Student: One residue catches my eye on this target: an arginine in a loop, just after a strand, a positive charge among mostly small, polar neighbours. How does a binder deal with it? The target is an Rrf2 family transcriptional regulator from Actinomycetota, possibly one domain of it, and the binder is a nanobody.
Target sequence: MKTVLNISEAYSLALHAAAMVASHGKAGPVTAHRIATRLGVSEAHLSKVLQRLTKSGILTSSRGPGGGFSLGMPAASITLLDIYESVEGPLKLGRCLIGTHICGGKSCVFDDLIDKVNGQFKDYLQHTTVEMVKDTLGGDGGNDQKDNRDR
Starting nanobody: QVQLQESGGGLVQAGGSLRLSCAASGTIVSDVTMGWYRQAPGKEREFVATINPSGRTFYADSVKGRFTISRDNAKNTVYLQMNSLKPEDTAVYYCAVLLIDEDDDAIGEWYWGQGTQVTVSS

Backbone model:
Amino acid sequence: MKTVLNISEAYSLALHAAAMVASHGKAGPVTAHRIATRLGVSEAHLSKVLQRLTKSGILTSSRGPGGGFSLGMPAASITLLDIYESVEGPLKLGRCLIGTHICGGKSCVFDDLIDKVNGQFKDYLQHTTVEMVKDTLGGDGGNDQKDNRDR
Amino acid sequence: QVQLQESGGGLVQAGGSLRLSCAASGTIVSDVTMGWYRQAPGKEREFVATINPSGRTFYADSVKGRFTISRDNAKNTVYLQMNSLKPEDTAVYYCAVLLIDEDDDAIGEWYWGQGTQVTVSS
């Protein structure tokens, strides 16, 4: 099944990497190897994403034993939009779901819907922080301790 | 090679304002992430604010709405405007630059200046 909103692989990797680093914050830095293993990608594939997150100040990192990636600022200070823009540049939302301007750009059958969906998407990214999602995105389903059953 | 020179600290009454400056050399402030951290006696150094190359700014929750980070590219200088100061803001404030490794752009570590004392009296 295909969603209406397409999220790039680079952005998906960036979200999960940041969340994983945030979730492990007090346990120390997280190596590129451990992130790549968790996400099922090569370190080379992940490398460009980590470079962009570091350059923007979202991550910091060091070499050597005990090195790896840490957050460059508190998880509560990083929005999902910040992560997007560090990897993709400024968020630009398309006005046509078809991907071409068949209707000439003057009016579209989806006019109001596109604007509402784009607004909701941007609003969510602007108001959701890494702190809010770190355990959901950064957690391991096999090690999830959040499921406390009461009856 | 990279040098950071902080100024603008001092003693101020609660509710007052200060403007910290950080003049940089050996780097261009618009090409790197720059920021401010602070350390109160007996506490760990904590994040205050950063500005990245795209001009995006980030703030700790404790200072949001009161502090503003900015830069002047012509003077190669980063500022921290601190308004509505509280005794809890008393700390040594460090200018910081994120130094990206020459060989691996994924490696980046903070380099700090010598710091400037800010004291907020009640």

Tutor: The arginine is the target's R63, and the starting nanobody meets it with D101, a negatively charged residue in CDR3 that forms a salt bridge with it. Around that pair, CDR3 does much of the work. The binder's G108 pairs backbone to backbone with the target's S61, A106 nestles against L50, Q51 and F69, and I107 lies on S62 and R63. CDR2 covers another patch, where the binder's R56 forms a salt bridge with D82 and F58 rests on M73 and D82. Numbering runs straight along each chain. Structures and outcomes alike are computed, with binding judged by how favourably a model rates the interface, and nothing here is measured.

Student: Start with I107 in CDR3, then. The edit is I107V, which trims one carbon from a greasy side chain lying on the target's S62 and R63. Does that matter?

Tutor: I107V is a far poorer predicted binder, so the starting design remains the current lead. I107 covers S62 and R63, whereas the model finds no reliable placement for V107. The shorter side chain probably fills less of the space there, though the contacts don't explain why so small a trim costs so much.

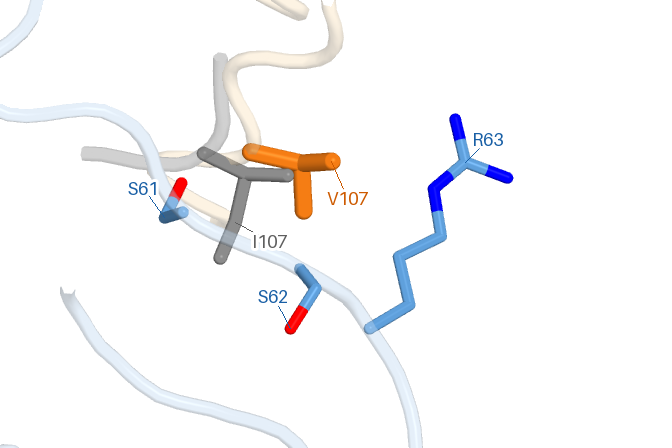
Close-up of I107V beside the target's S61, S62 and R63, with the old side chain in gray, the new one in orange and the target's residues in blue. Dashes in these pictures mark polar contacts in a single prediction; a bond that most other predictions lack is treated as absent in the text.

Student: The next design joins two edits, Y59F/W110L. Y59 is in CDR2, and its backbone hydrogen-bonds to the target's S77. W110 is in CDR3, lying on T60. What happens when one loses a hydroxyl and the other a large aromatic ring?

Tutor: Predicted binding is greatly improved, and both edits carry forward in the new current lead. F59 keeps the bond to S77, which makes sense because the backbone makes it, not the side chain. L110 still covers T60. Elsewhere, the binder's N52 gains a hydrogen bond to the backbone of S56 and L98 now rests on T60, while I107 loses its contact with S62. The new contacts may explain the gain, but the two edits came together, so neither can claim it alone.

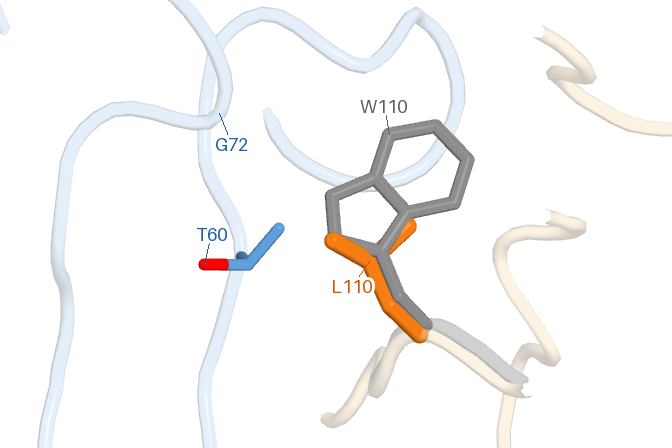
Close-up of W110L beside the target's T60 and G72.

Student: From that lead, consider G108N/L110F. G108 is the CDR3 glycine paired with the target's S61, and L110 sits on T60. Can the glycine take a side chain while its neighbour becomes aromatic?

Tutor: This design is expected to be a much weaker binder, and the current lead stays. G108 bonds to S61 through its backbone, and the model can't place N108 or F110 with any confidence. Glycine has no side chain, so my inference is that asparagine crowds a close backbone pairing. The design doesn't separate that from the effect of L110F.

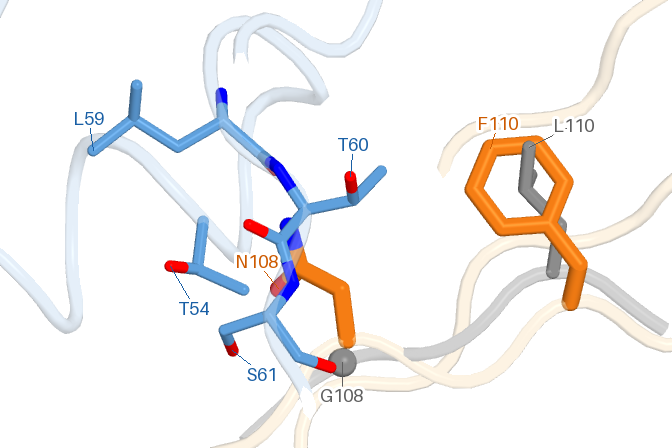
Close-up of G108N/L110F, laid onto the earlier design's pose, near the target's T54, L59, T60 and S61.

Student: Now R56Y/D101S, which removes a charge from each of two loops. R56 in CDR2 pairs with the target's D82, and D101 in CDR3 pairs with R63. Are both salt bridges needed?

Tutor: The pair of edits is predicted to impair binding severely, so neither is kept. Neither Y56 nor S101 gets a dependable position, and neither can form the salt bridge its predecessor made. Serine leaves R63 without a charged partner, which is a likely part of the loss. Whether R56 matters as much can't be told from this design.

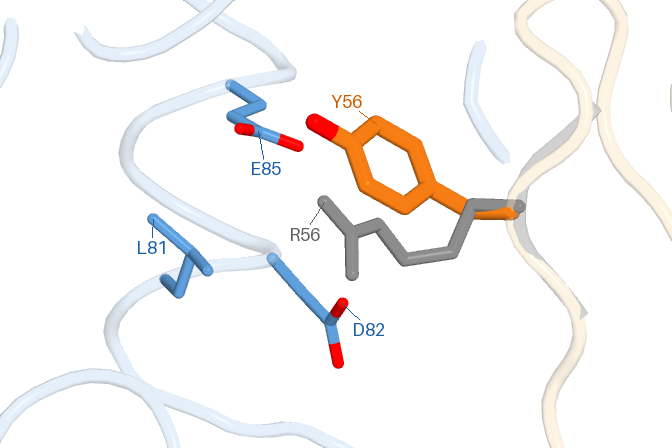
Close-up of R56Y, laid onto the earlier design's pose, near the target's L81, D82 and E85.

Student: What if the charge at 56 is kept? R56K/G108Y swaps one positive side chain for another opposite D82, and puts a large aromatic ring where the glycine pairs with S61.

Tutor: Again, predicted binding is sharply reduced, and the current lead is unchanged. K56 could in principle still pair with D82, but the model settles on no clear placement for it or for Y108. As with asparagine, a side chain at 108 may be too much beside S61. That remains an inference, since R56K was changed at the same time.

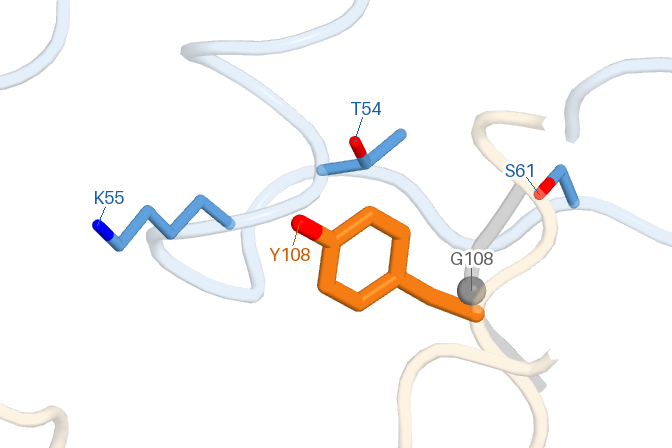
Close-up of G108Y near the target's T54, K55 and S61.

Student: Next comes L98V/D101P, both in CDR3. L98 rests on the target's T60, and D101 holds the salt bridge with R63. One edit trims a greasy side chain, and the other replaces an acid with proline.

Tutor: It is a far poorer predicted binder, and both edits are dropped. The model is unsure where V98 and P101 go. Proline can't offer R63 a negative charge, any more than serine could, and that probably contributes. The share owed to L98V is unknown.

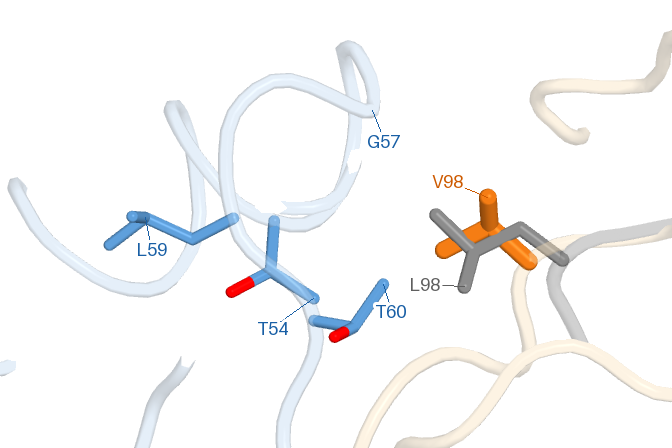
Close-up of L98V near the target's T54, G57, L59 and T60.

Student: Then F59P/L98Y. F59 in CDR2 bonds to S77 through its backbone, and L98 in CDR3 lies on T60. Would proline be tolerated at 59, with tyrosine at 98?

Tutor: No, this design is expected to bind far more weakly, and the current lead holds. The model commits to no position for P59 or Y98. Proline stiffens the very stretch of backbone that bonds to S77, which may disturb that bond. The larger, more polar ring at 98 could be at fault too, and the two aren't tested apart.

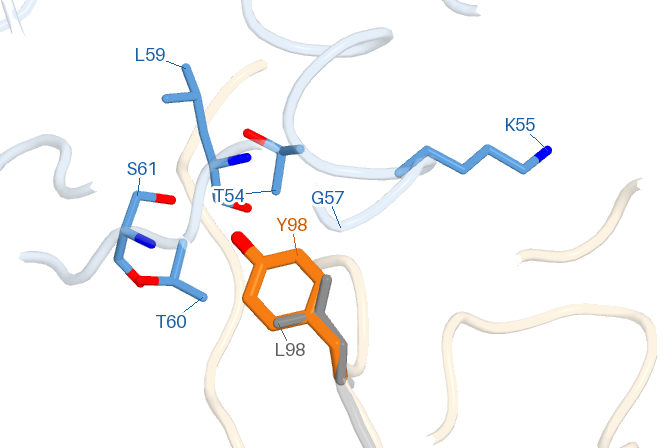
Close-up of L98Y, laid onto the earlier design's pose, near the target's T54, K55, G57, L59, T60 and S61.

Student: G108H/L110Y returns to the glycine opposite S61 and the leucine on T60. This time the glycine becomes histidine and the leucine becomes tyrosine.

Tutor: Binding is predicted to suffer badly, so G108 and L110 both stay. H108 and Y110 have no well-defined placement. Asparagine, tyrosine and histidine have now each been tried at 108, every time alongside another edit and every time with a large loss. The shared feature is a side chain where glycine has none, so that is the likelier problem, though not a proven one.

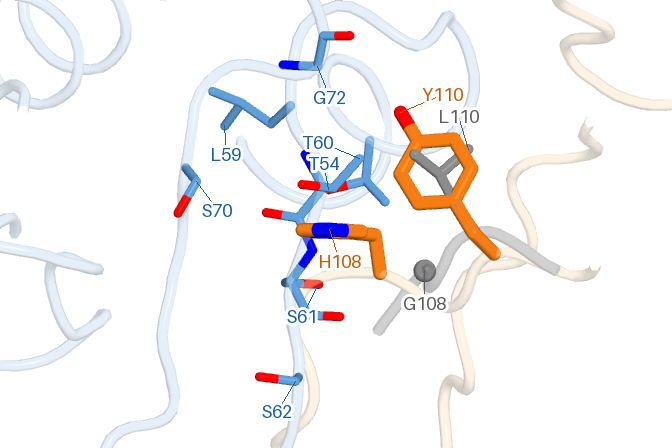
Close-up of G108H/L110Y, laid onto the earlier design's pose, near the target's T54, L59, T60, S61, S62, S70 and G72.

Student: I100V is a single edit in CDR3. I100 lies against the target's T54, and valine is one carbon shorter. Is there slack here?

Tutor: Not much, it seems: I100V is a poorer predicted binder, and the current lead keeps I100. V100 only grazes T54 and K55, probably because it is shorter. The binder's R56 picks up contact with D82, but that evidently doesn't make up the difference.

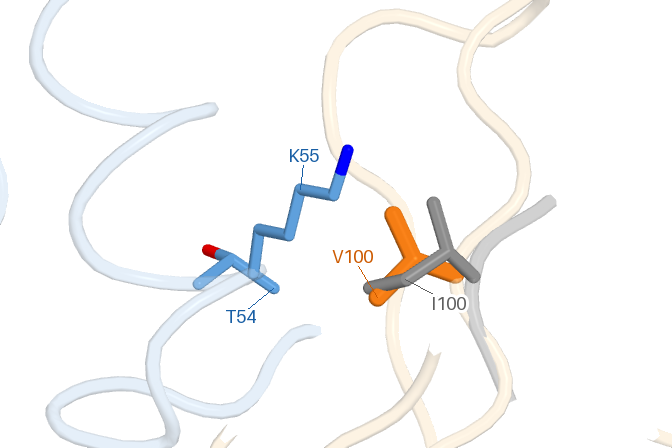
Close-up of I100V near the target's T54 and K55.

Student: T50I/F59L changes two CDR2 residues. T50 makes only slight contact with the target's M73, and F59 bonds to S77 through its backbone. Both positions would then carry branched, greasy side chains.

Tutor: Predicted binding is essentially unchanged, so the edits aren't carried forward. I50 reaches more of the target, covering G57 and M73, as a larger greasy side chain might. Against that, L59 hardly meets S77, T33 loses its hydrogen bond to the backbone of S56 and its contact with G57, and I100 comes away from T54. R56 gains contact with D82. The gains and losses seem to cancel.

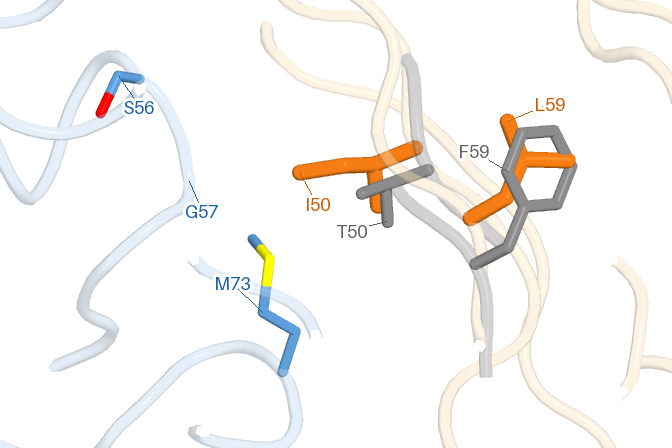
Close-up of T50I/F59L near the target's S56, G57 and M73.

Student: E109H is next. E109 is in CDR3, lying on the target's S62, and histidine would replace its acid with a ring.

Tutor: E109H is predicted to impair binding, and E109 stays. H109 leaves S62 and makes only a light touch on S61. Two neighbours suffer as well: I100 loses T54 and A106 loses F69. Histidine differs in charge, size and shape all at once, so the contacts show what is lost but not which property matters.

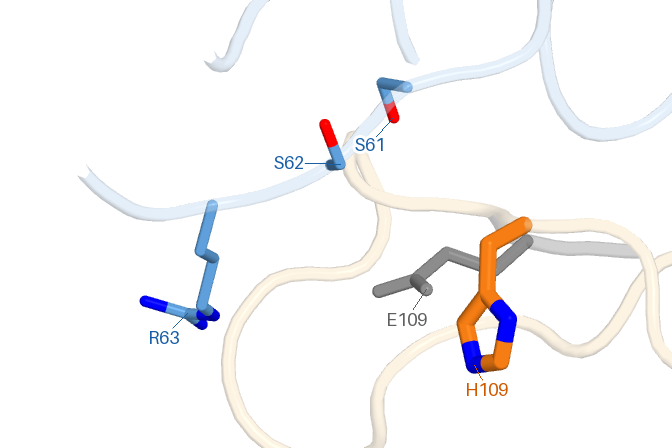
Close-up of E109H near the target's S61, S62 and R63.

Student: D105R reverses a charge outright. D105 is in CDR3 and lies on the target's Q51, which is polar but uncharged.

Tutor: Even so, the design comes out level with the current lead, which keeps D105. R105 still lies on Q51, and A106 gains contact with L50. Since Q51 has no charge of its own, it may have little preference between a negative and a positive partner.

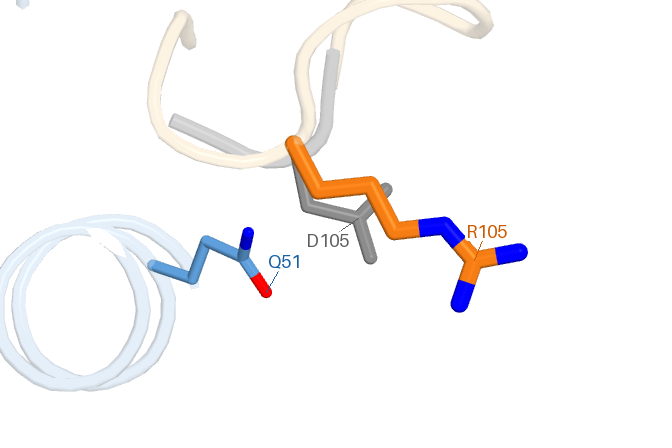
Close-up of D105R near the target's Q51.

Student: And D105P, at the same spot? It takes the charge away altogether and adds a stiff, compact residue against Q51.

Tutor: D105P is a better predicted binder and becomes the current lead, so P105 carries forward. It keeps the contact with Q51. Elsewhere, the binder's P53 now meets K55, and I107 meets S61 and S62. A compact, uncharged side chain may simply suit Q51 better than either charged one.

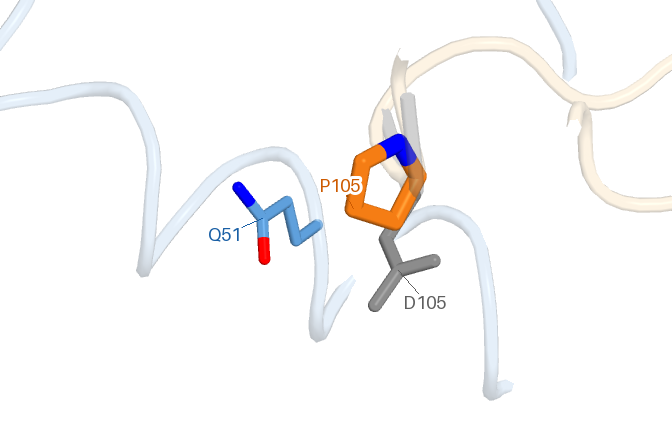
Close-up of D105P near the target's Q51.

Student: With P105 in place, take R56Q/L110Y. R56 in CDR2 is now modelled in a salt bridge with the target's E85 rather than D82, and glutamine would give that up. L110 lies on T60, and tyrosine would bring back an aromatic ring.

Tutor: This pair is expected to make a stronger binder, and both edits join the current lead. Q56 hydrogen-bonds to the backbone of D82, and Y110 still covers T60. L98 loses its contacts with T54 and T60, so the gain isn't free. Glutamine is uncharged but polar enough to bond, which may be why the salt bridge can be spared. The improvement belongs to the pair, not to either edit alone.

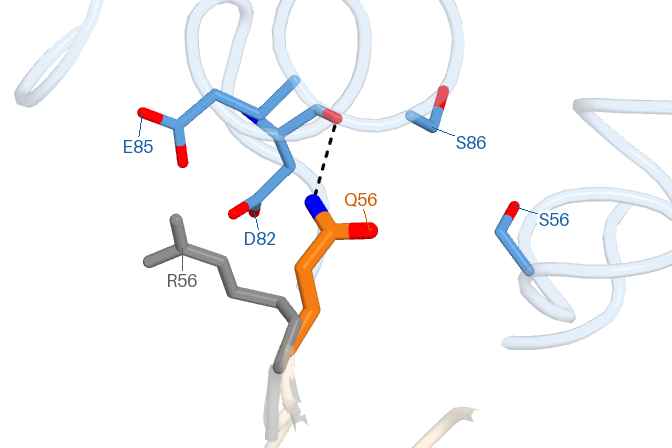
Close-up of R56Q near the target's S56, D82, E85 and S86.

Student: P105A would show whether proline's stiffness is important. Alanine is also small and uncharged, and it too would face Q51.

Tutor: Predicted binding holds steady, and the current lead keeps P105. A105 makes the same contact with Q51. That suggests being small and uncharged counts for more here than being stiff.

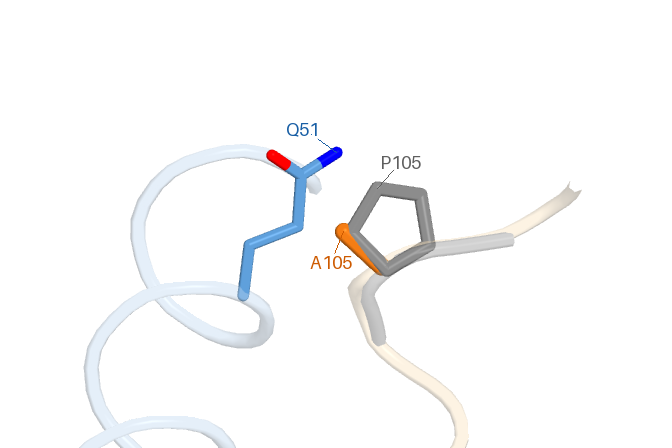
Close-up of P105A near the target's Q51.

Student: Y110H keeps a ring over T60 but makes it smaller and more polar. Does CDR3 still hold on there?

Tutor: It does, with no real change in predicted binding, so Y110 stays. H110 makes only faint contact with T60 and G72, perhaps because its ring is smaller. Meanwhile T33 reaches S56, Q56 reaches E85 and L98 returns to T60, which may offset the loss.

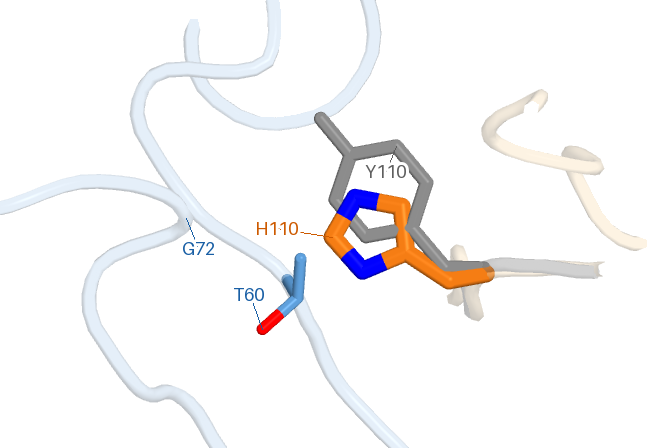
Close-up of Y110H near the target's T60 and G72.

Student: Which design stands as the overall best, then?

Tutor: The one carrying Y59F, D105P, R56Q and W110Y relative to the start, position 110 having passed through leucine. It is a far better predicted binder than the starting nanobody, and its modelled interface is confident.
Best design: QVQLQESGGGLVQAGGSLRLSCAASGTIVSDVTMGWYRQAPGKEREFVATINPSGQTFFADSVKGRFTISRDNAKNTVYLQMNSLKPEDTAVYYCAVLLIDEDDPAIGEYYWGQGTQVTVSS

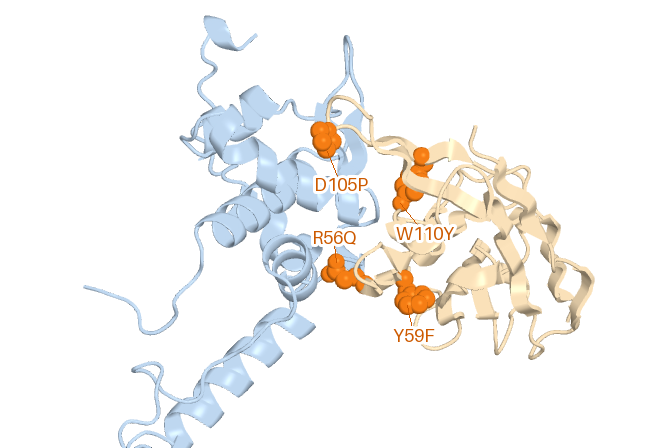
The whole complex of the best design, with the target in pale blue, the binder in pale orange and the side chains that differ from the start as orange spheres.

Student: So what does this target want from a binder?

Tutor: The predictions favor a CDR3 that keeps glycine at 108, where the backbone pairs with the target's S61. Every side chain tried there came with a large loss, though never on its own. They also favor an acid at 101 to answer R63, because both uncharged replacements sat in designs that fell sharply, again with other edits present. The clearest single-edit lessons are to keep isoleucine at 107, over S61, S62 and R63, and at 100, against T54. Valine is too short a substitute at either, and far more costly at 107. E109 is also worth keeping over S62, at least in preference to histidine.

Other positions give more room. At 105, facing Q51, small and uncharged is favored, and proline and alanine do equally well. At 110, over T60, leucine, tyrosine and histidine all appear in designs that hold up, so no one type of side chain is required. At 56, polar glutamine can replace arginine near D82 and E85, at least alongside Y110, so a salt bridge isn't essential there. At 59, the backbone bond to S77 goes with phenylalanine or tyrosine, and proline is best avoided, though it was tried only with L98Y. L98 itself is best left alone until its edits are tested singly. A106, F47 and F58 make broad contacts but were never varied, so keeping them is the cautious choice, not a tested one.